Student: What is the target, and where does the binder sit on it?

Tutor: It is ribose 5-phosphate isomerase B, a sugar-phosphate isomerase. The site consists largely of loops, with charged side chains beside hydrophobic patches. All structures and binding effects here are model predictions, not experimental findings.

Student: The target sequence is: MTEERLTIAMGADHGGFILKDTLRRALEAAGHKVLDFGTSGPESVDYPDFAHPVCDAVARGEAGYGVLVCGSGIGMQIAANRHLGIRCAVLHDTTEARLTRAHNDANVAAFGARLTGPELALDALSVFLDTPYEGGRHDNRLAKLAPLSKPMALGPIDLPEPKTFEERPNDE

The starting design, a 76-residue minibinder, is: MTKAQRNYELARRVKRNYALLVFALENGQKDKSALPIPGIKSEPEEMDEETYQETLKIMRKNYEKAKKKYEKALKQ

The predicted pose of the binder on its target:
């Protein structure tokens, strides 16, 4: 795990809550703060209800990263990626964890409790939280993920500053 | 990854998220299902004008907060 204290938002459906709790305990043992949105038991629930609060917390910066667990992880990935500022990847190994962080700036990790055991999930989560995003040319590609109704002329540079904000006093 | 590098990354991400949301709103994107706004659940229909203006005001305010935090992190 990383050397610093993070805030991590977590959610799972009934198929994933046991793995979520295993990951939560490891994160807390490593000194991290966990915002756990449930679920907490085996009663059948709808996975989007647990994905959305996690993604909201991450998008607004309340949590640095999110962790979502369901049976396959795929439903959580679909639900999370409906959020404009969220990039969620289902992780099956540490290579995926490293690459999605380094290249895609993924900010939510999903796991399938029926597909991935707790040791591999813990290893992948550790790599996910400790791998820096590479930036550079990837920024332009990430800017194209937004489903805008009007094309934005982004080019190879960073996302433009909104024109309706107040003038910067001294920076530019 | 160092603490300073992570702080810079996270602050930059949040600032960019709000910049993108404000840009989308200013260019007429009113469909909430394509623009999941924190605290507002799925409503796939376009916003009415009153809701749109209030949402834009809140997002501009949040962008300014995120921009200040990013500028602070940039100087670390």
């Amino acid at each position: 795990m990383t050397e610093e204290r993070l805030t991590i938002a977590m959610g799972a459906d009934h198929g994933g809550f046991i793995l979520k709790d295993t990951l939560r305990r490891a994160l807390e043992a490593a000194g991290h703060k966990v915002l756990d949105f449930g679920t907490s038991g085996p009663e059948s629930v709808d996975y989007p209800d647990f994905a959305h609060p996690v993604c909201d917390a991450v998008a607004r910066g309340e949590a640095g990263y999110g962790v979502l667990v369901c049976g396959s992880g795929i439903g959580m990935q679909i639900a999370a990626n409906r959020h404009l500022g969220i990039r969620c990847a289902v992780l099956h190994d540490t290579t995926e964890a490293r690459l999605t962080r380094a290249h895609n700036d993924a900010n939510v990790a999903a796991f399938g409790a029926r597909l991935t055991g707790p040791e591999l999930a813990l290893d992948a989560l550790s790599v996910f939280l400790d791998t820096p995003y590479e930036g550079g040319r990837h920024d332009n590609r990430l800017a194209k993920l937004a489903p805008l109704s009007k094309p934005m002329a982004l080019g190879p540079i960073d996302l433009p500053e909104p024109k309706t904000f107040e003038e910067r006093p001294n920076d530019e | 990854m160092t603490k300073a590098q992570r702080n810079y990354e996270l602050a930059r991400r949040v600032k960019r998220n709000y910049a993108l949301l404000v840009f989308a709103l200013e260019n007429g994107q009113k469909d909430k299902s394509a623009l999941p706004i924190p605290g507002i659940k799925s409503e796939p229909e376009e916003m009415d004008e009153e809701t749109y203006q209030e949402t834009l005001k809140i997002m501009r305010k949040n962008y300014e907060k995120a921009k200040k935090k990013y500028e602070k992190a940039l100087k670390q």

How do they meet?

Tutor: Mostly through the binder's first helix. Its Arg6, Glu9, Arg12 and Arg13 form salt bridges with target Glu4, Arg101, Asp139 and Asp105, respectively, while its Leu20 and Leu21 rest on target Leu84. Each candidate is compared with the template, the best design so far, which begins as this one.

Student: How does a candidate with K15F and F23E bind compared with the template?

Tutor: It is predicted to bind more tightly, and becomes the template. In the first helix, Lys15 has no lasting contact, whereas Phe15 lies against target Met152 and Leu154. Glu23 gives up the contact Phe23 has with target Met152, keeps Leu148, and hydrogen-bonds to the side chain and backbone of Ser149. The binder shifts, and its Tyr8 now engages the target's Gly155 to Ile157 stretch. Both replacements suit their neighbors chemically, but this candidate cannot divide the credit.

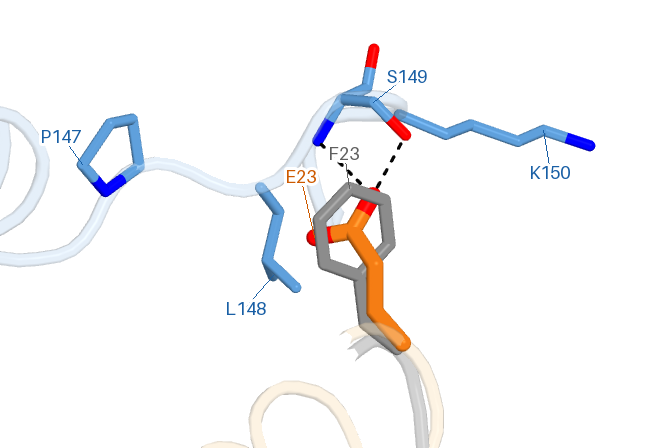
F23E near target Pro147, Leu148, Ser149 and Lys150, with the old binder laid onto the new pose; the old side chain is gray, the new one orange and the target's residues blue. The close-ups each come from a single predicted structure, whose polar contacts are dashed; the description keeps to bonds found in a majority of the models.

Student: Can I make L21F without losing binding?

Tutor: Yes, predicted binding improves greatly, and Phe21 joins the template. Leu21, in the first helix, touches only target Leu84, while the ring reaches Ala59 too. Binder Tyr18 and Ala34 also gain hydrogen bonds to the backbone of target Arg60 and Leu84, and binder Pro36 meets Arg60. The larger side chain probably fills this hydrophobic patch better and settles its neighbors.

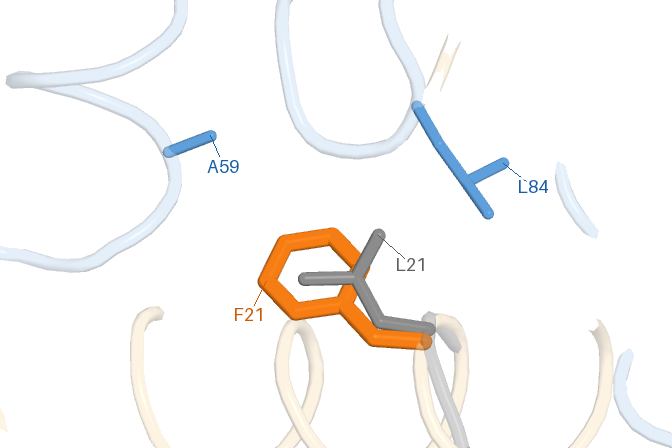
L21F with target Ala59 and Leu84.

Student: Is the M47L candidate a stronger binder or a weaker one?

Tutor: Neither; it is predicted to bind about equally, so the template stays. Neither side chain at this loop position holds on to the target. A hydrogen bond appears between binder Ser42 and target Asp49, without evident benefit.

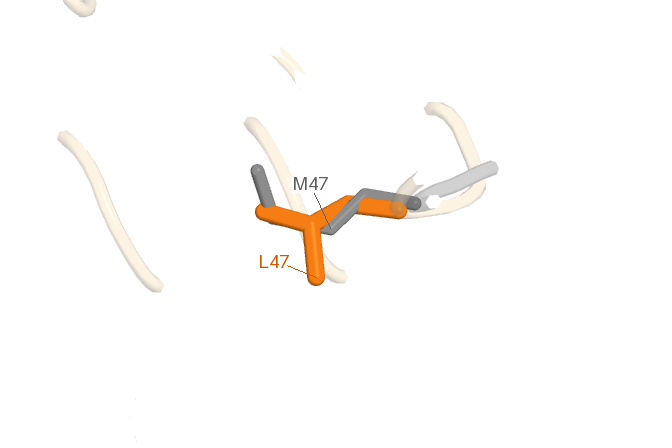
M47L, with no target residue close enough to be drawn.

Student: True or false: with R12Q and R16S, the binder no longer binds as well as the template.

Tutor: True, it is expected to bind less well, and the pair is dropped. In the template's first helix, Arg12 pairs with target Asp139, lies along Leu154 and Ile157, and hydrogen-bonds to the Gly155 backbone. Arg16 bonds to the target's Ala146 backbone and leans on Leu148, Met152 and Leu154. Gln12 and Ser16 keep none of this, and binder Tyr8 lets go too. Arginine offers both a long nonpolar stem and a charged tip, which these shorter residues presumably cannot replace.

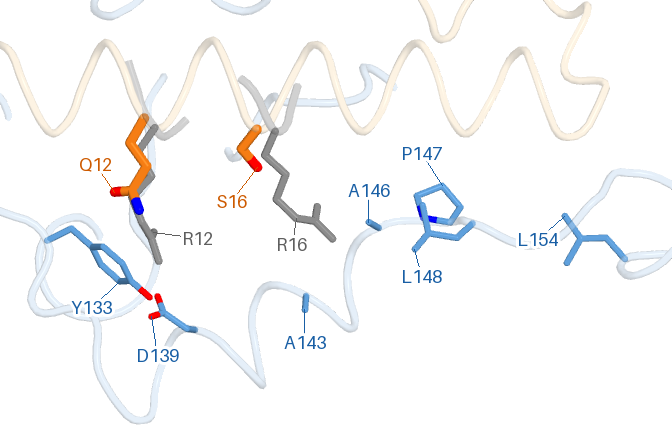
R12Q and R16S with target Tyr133, Asp139, Ala143, Ala146, Pro147, Leu148 and Leu154.

Student: Do Y18I and L20G together weaken or strengthen the grip?

Tutor: They weaken the predicted grip greatly, so neither is kept. Tyr18 rests on target Arg60 and bonds to its backbone, while Leu20 contacts target Leu84, Ala146 and Leu148. Both replacements lose those contacts, and binder Arg16 loses several of its own. Isoleucine lacks the hydroxyl, and glycine removes a hydrophobic side chain and may loosen the helix. Their shares of the loss are unknown.

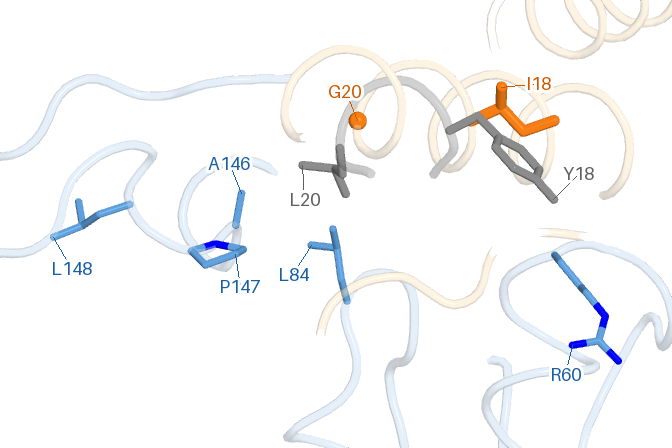
Y18I and L20G with target Arg60, Leu84, Ala146, Pro147 and Leu148.

Student: Could Q29E with K41E cost the binder some grip?

Tutor: The modelled grip stays about as before, and so does the template. Both positions lie in loops, with no persistent target contact before or after, which probably explains why added negative charge matters little. The backbone bond from binder Ala34 to target Leu84 disappears at no apparent cost.

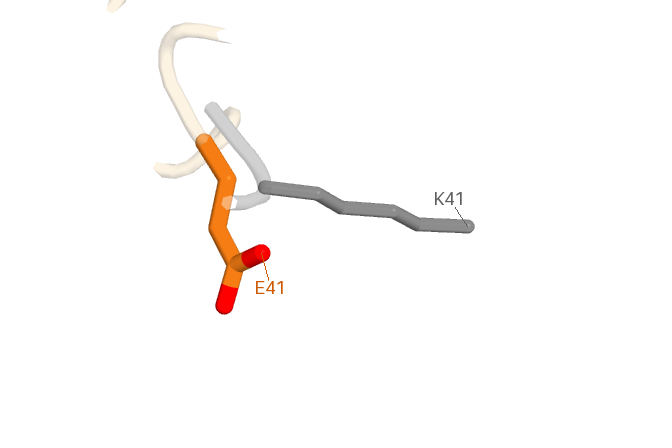
K41E, with no target residue near enough to be drawn.

Student: How does F15A compare with the template?

Tutor: It is predicted to bind more weakly, so Phe15 stays. Alanine loses the ring's contacts with target Met152 and Leu154, the binder shifts, and its Tyr8 comes off the target. This single replacement suggests that hydrophobic bulk here helps hold the target's loop against the helix.

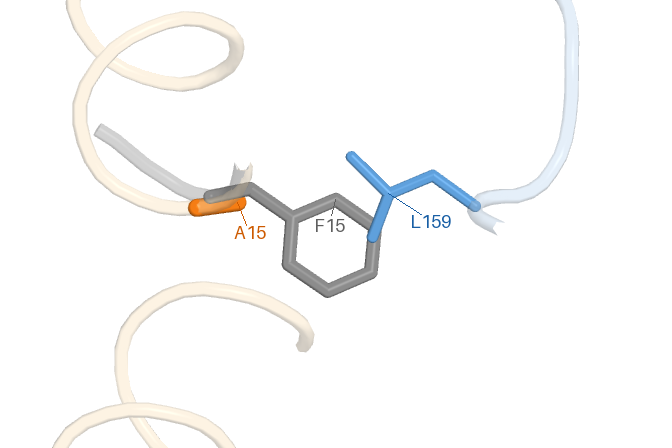
F15A near target Leu159, with the old binder laid onto the new pose.

Student: Can I make R13Q and Y70S without losing binding?

Tutor: No, predicted binding drops, and both are set aside. Arg13 pairs with target Asp105 and bonds to the Gly64 backbone, though it sits near the like charges of Arg87 and Arg101. Gln13 hydrogen-bonds to target Arg87 and Asn107 instead, forfeiting the salt bridge. In the second helix, Ser70 loses Tyr70's contact with target Leu154 and its bond to the Gly155 backbone. The pose moves and binder Tyr8 disengages. Either replacement could be responsible.

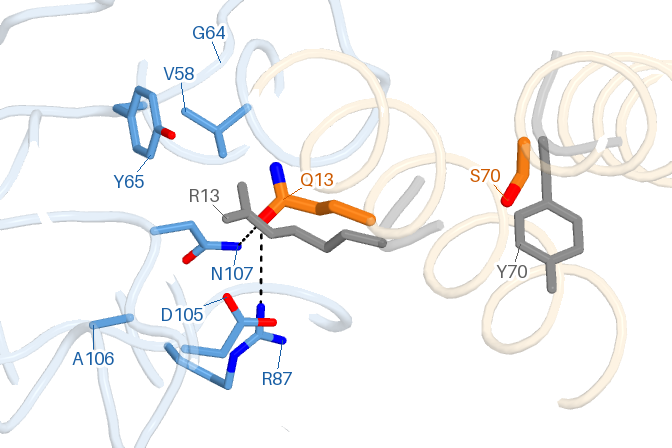
R13Q and Y70S with target Val58, Gly64, Tyr65, Arg87, Asp105, Ala106 and Asn107.

Student: Which describes D31N better, a stronger binder or a weaker one?

Tutor: A weaker one, by prediction, so Asp31 remains. Neither residue at this loop position keeps a target contact. Elsewhere, binder Arg6 gains a salt bridge with target Asp130, and binder Arg16 leaves target Leu148. The contacts do not clearly explain the loss.

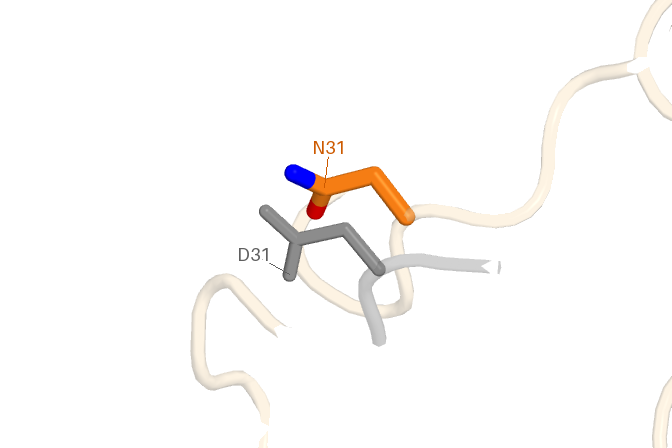
D31N, with no target residue close enough to be drawn.

Student: True or false: P36E leaves the binder binding less well than the template.

Tutor: True in the predictions, and it is not kept. Pro36, in a loop, nestles against target Asp56, Ala59 and Arg60. Glu36 instead touches target His83 and makes backbone bonds with Arg82 and Leu84, while binder Tyr18 and Ala34 lose their hydrogen bonds. Proline's rigid ring may hold the loop in a more favorable shape, so new hydrogen bonds need not mean a gain.

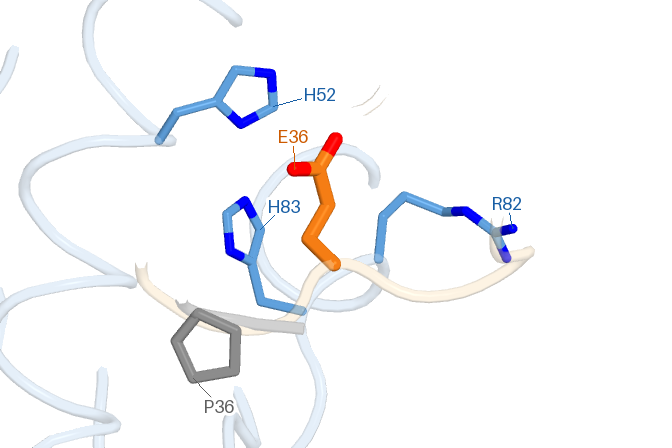
P36E near target His52, Arg82 and His83, with the old binder laid onto the new pose.

Student: Does R6Y weaken or strengthen the grip?

Tutor: It weakens the computed grip, so Arg6 stays. Early in the first helix, arginine pairs with target Glu4 and hydrogen-bonds to Tyr65 and the Leu129 backbone. Tyrosine lies against target Glu4, Leu6 and Tyr65 but makes none of those bonds, and binder Tyr18 loses its bond to target Arg60. Filling the space seems insufficient without the charged, hydrogen-donating tip.

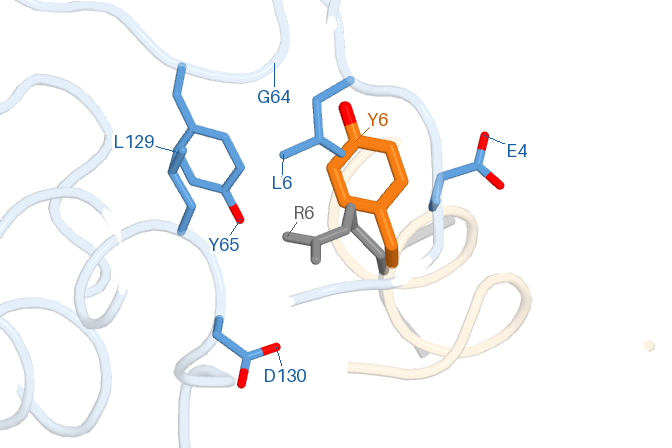
R6Y with target Glu4, Leu6, Gly64, Tyr65, Leu129 and Asp130.

Student: Could F15K with F21L cost some grip?

Tutor: Yes, the predicted grip loosens greatly, and the template keeps both rings. These replacements restore the starting residues. Lys15 loses target Met152 and Leu154, and Leu21 loses Ala59 and only grazes Leu84. The binder shifts, its Tyr8 detaches, and its Arg16 ends up near the like charge of target Arg87. This agrees with the single replacements at both positions.

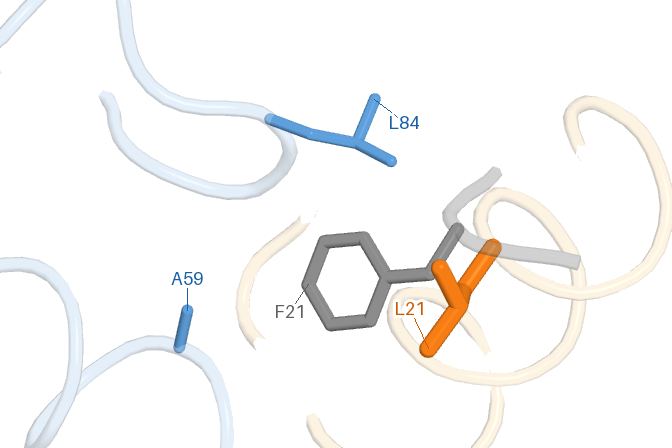
F21L with target Ala59 and Leu84.

Student: How does R12E bind relative to the template?

Tutor: More weakly, the model predicts, so it is discarded. Glu12 loses the salt bridge with target Asp139 and the contacts with Leu154, Gly155 and Ile157, and binder Tyr8 again lets go. Aspartate may repel it, but neutral Gln12 also loses these contacts, so arginine's reach and positive charge probably both count.

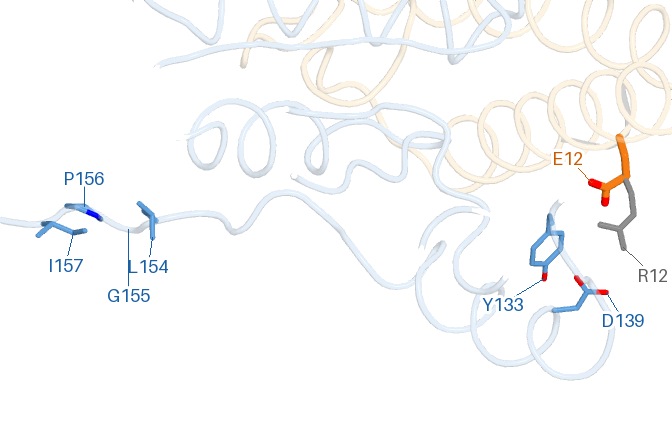
R12E with target Tyr133, Asp139, Leu154, Gly155, Pro156 and Ile157.

Student: Can I make L20K and P36R without losing binding?

Tutor: No, predicted binding falls sharply, and neither is carried forward. The binder adopts a different pose. Lys20 loses Leu20's contacts with target Leu84, Ala146 and Leu148, and Arg36 loses Pro36's with Asp56, Ala59 and Arg60. Long, charged side chains probably fit poorly where compact nonpolar ones sit, though the two effects cannot be separated.

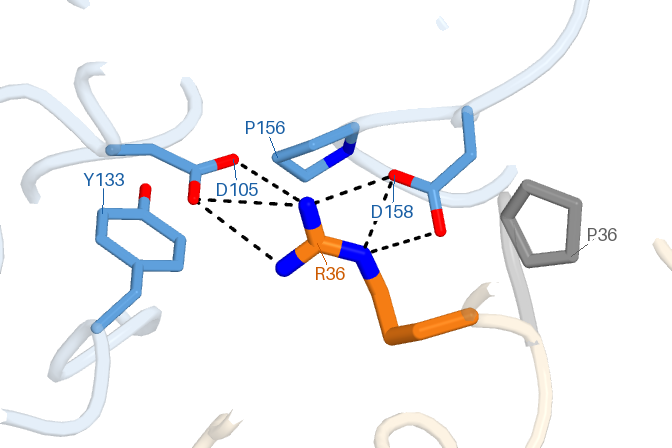
P36R near target Asp105, Tyr133, Pro156 and Asp158, with the old binder laid onto the new pose.

Student: Is V14Q a stronger binder or a weaker one?

Tutor: Neither; its expected binding is about equal, and the template is unchanged. Val14, in the first helix, only brushes target Arg60 and Gly61. Gln14 touches Gly61 and bonds to the Arg60 backbone. At this apparent edge of the interface, that bond may simply replace one with water.

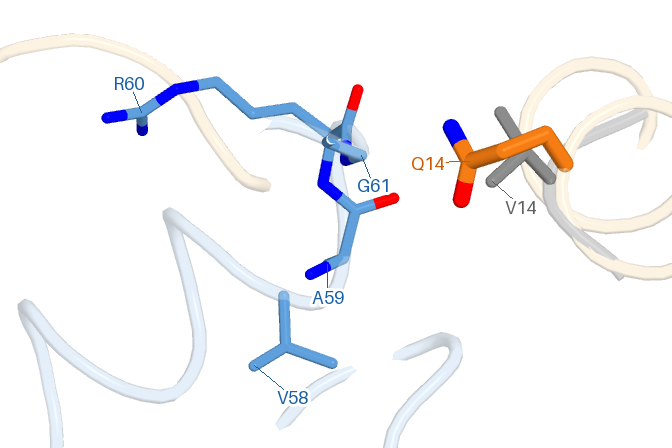
V14Q with target Val58, Ala59, Arg60 and Gly61.

Student: True or false: with E23Q, the binder no longer binds as well as the template.

Tutor: True, it is predicted to bind less well, so Glu23 stays. Gln23 loses the contact with target Leu148 and the hydrogen bonds to Ser149, the pose shifts, and binder Tyr8 releases its hold. The two side chains are similar in size, so the charged carboxylate, a stronger hydrogen-bond acceptor, is probably what matters.

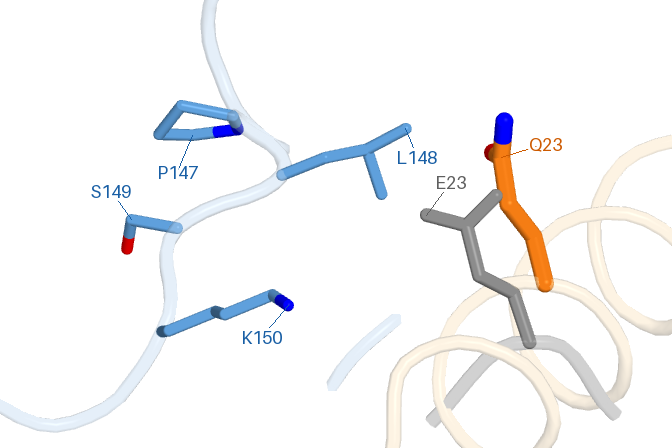
E23Q with target Pro147, Leu148, Ser149 and Lys150.

Student: Which design is best overall?

Tutor: The one carrying K15F, L21F and F23E. It is predicted to bind far better than the start, with a confidently modelled interface.

Its sequence is: MTKAQRNYELARRVFRNYALFVEALENGQKDKSALPIPGIKSEPEEMDEETYQETLKIMRKNYEKAKKKYEKALKQ

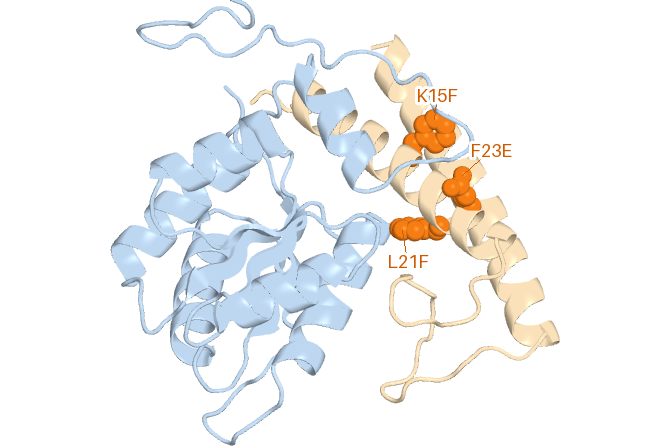
The whole final complex, with the target pale blue, the binder pale orange and the side chains that differ from the start as orange spheres.

Student: So what does this target want from a binder?

Tutor: The predictions favor a first helix that combines hydrophobic bulk with well-placed charges. They favor Phe15 against target Met152 and Leu154, Phe21 against Ala59 and Leu84, Arg6 at Glu4, Arg12 at Asp139, and Glu23 at Ser149, with a rigid Pro36 in the following loop. Binder Arg13, Arg16, Tyr18, Leu20 and Tyr70 also look worth keeping, although they are only replaced in pairs. Every candidate that loses binder Tyr8's hold on target Gly155 to Ile157 has weaker predicted binding, though Tyr8 itself is never varied.

Binder positions 14, 29, 41 and 47 tolerate the replacements tried, but Asp31 shows that a residue without contacts can still matter. The predictions argue against shrinking the hydrophobic side chains or making them charged, and against neutralizing or reversing the charges that anchor the helix.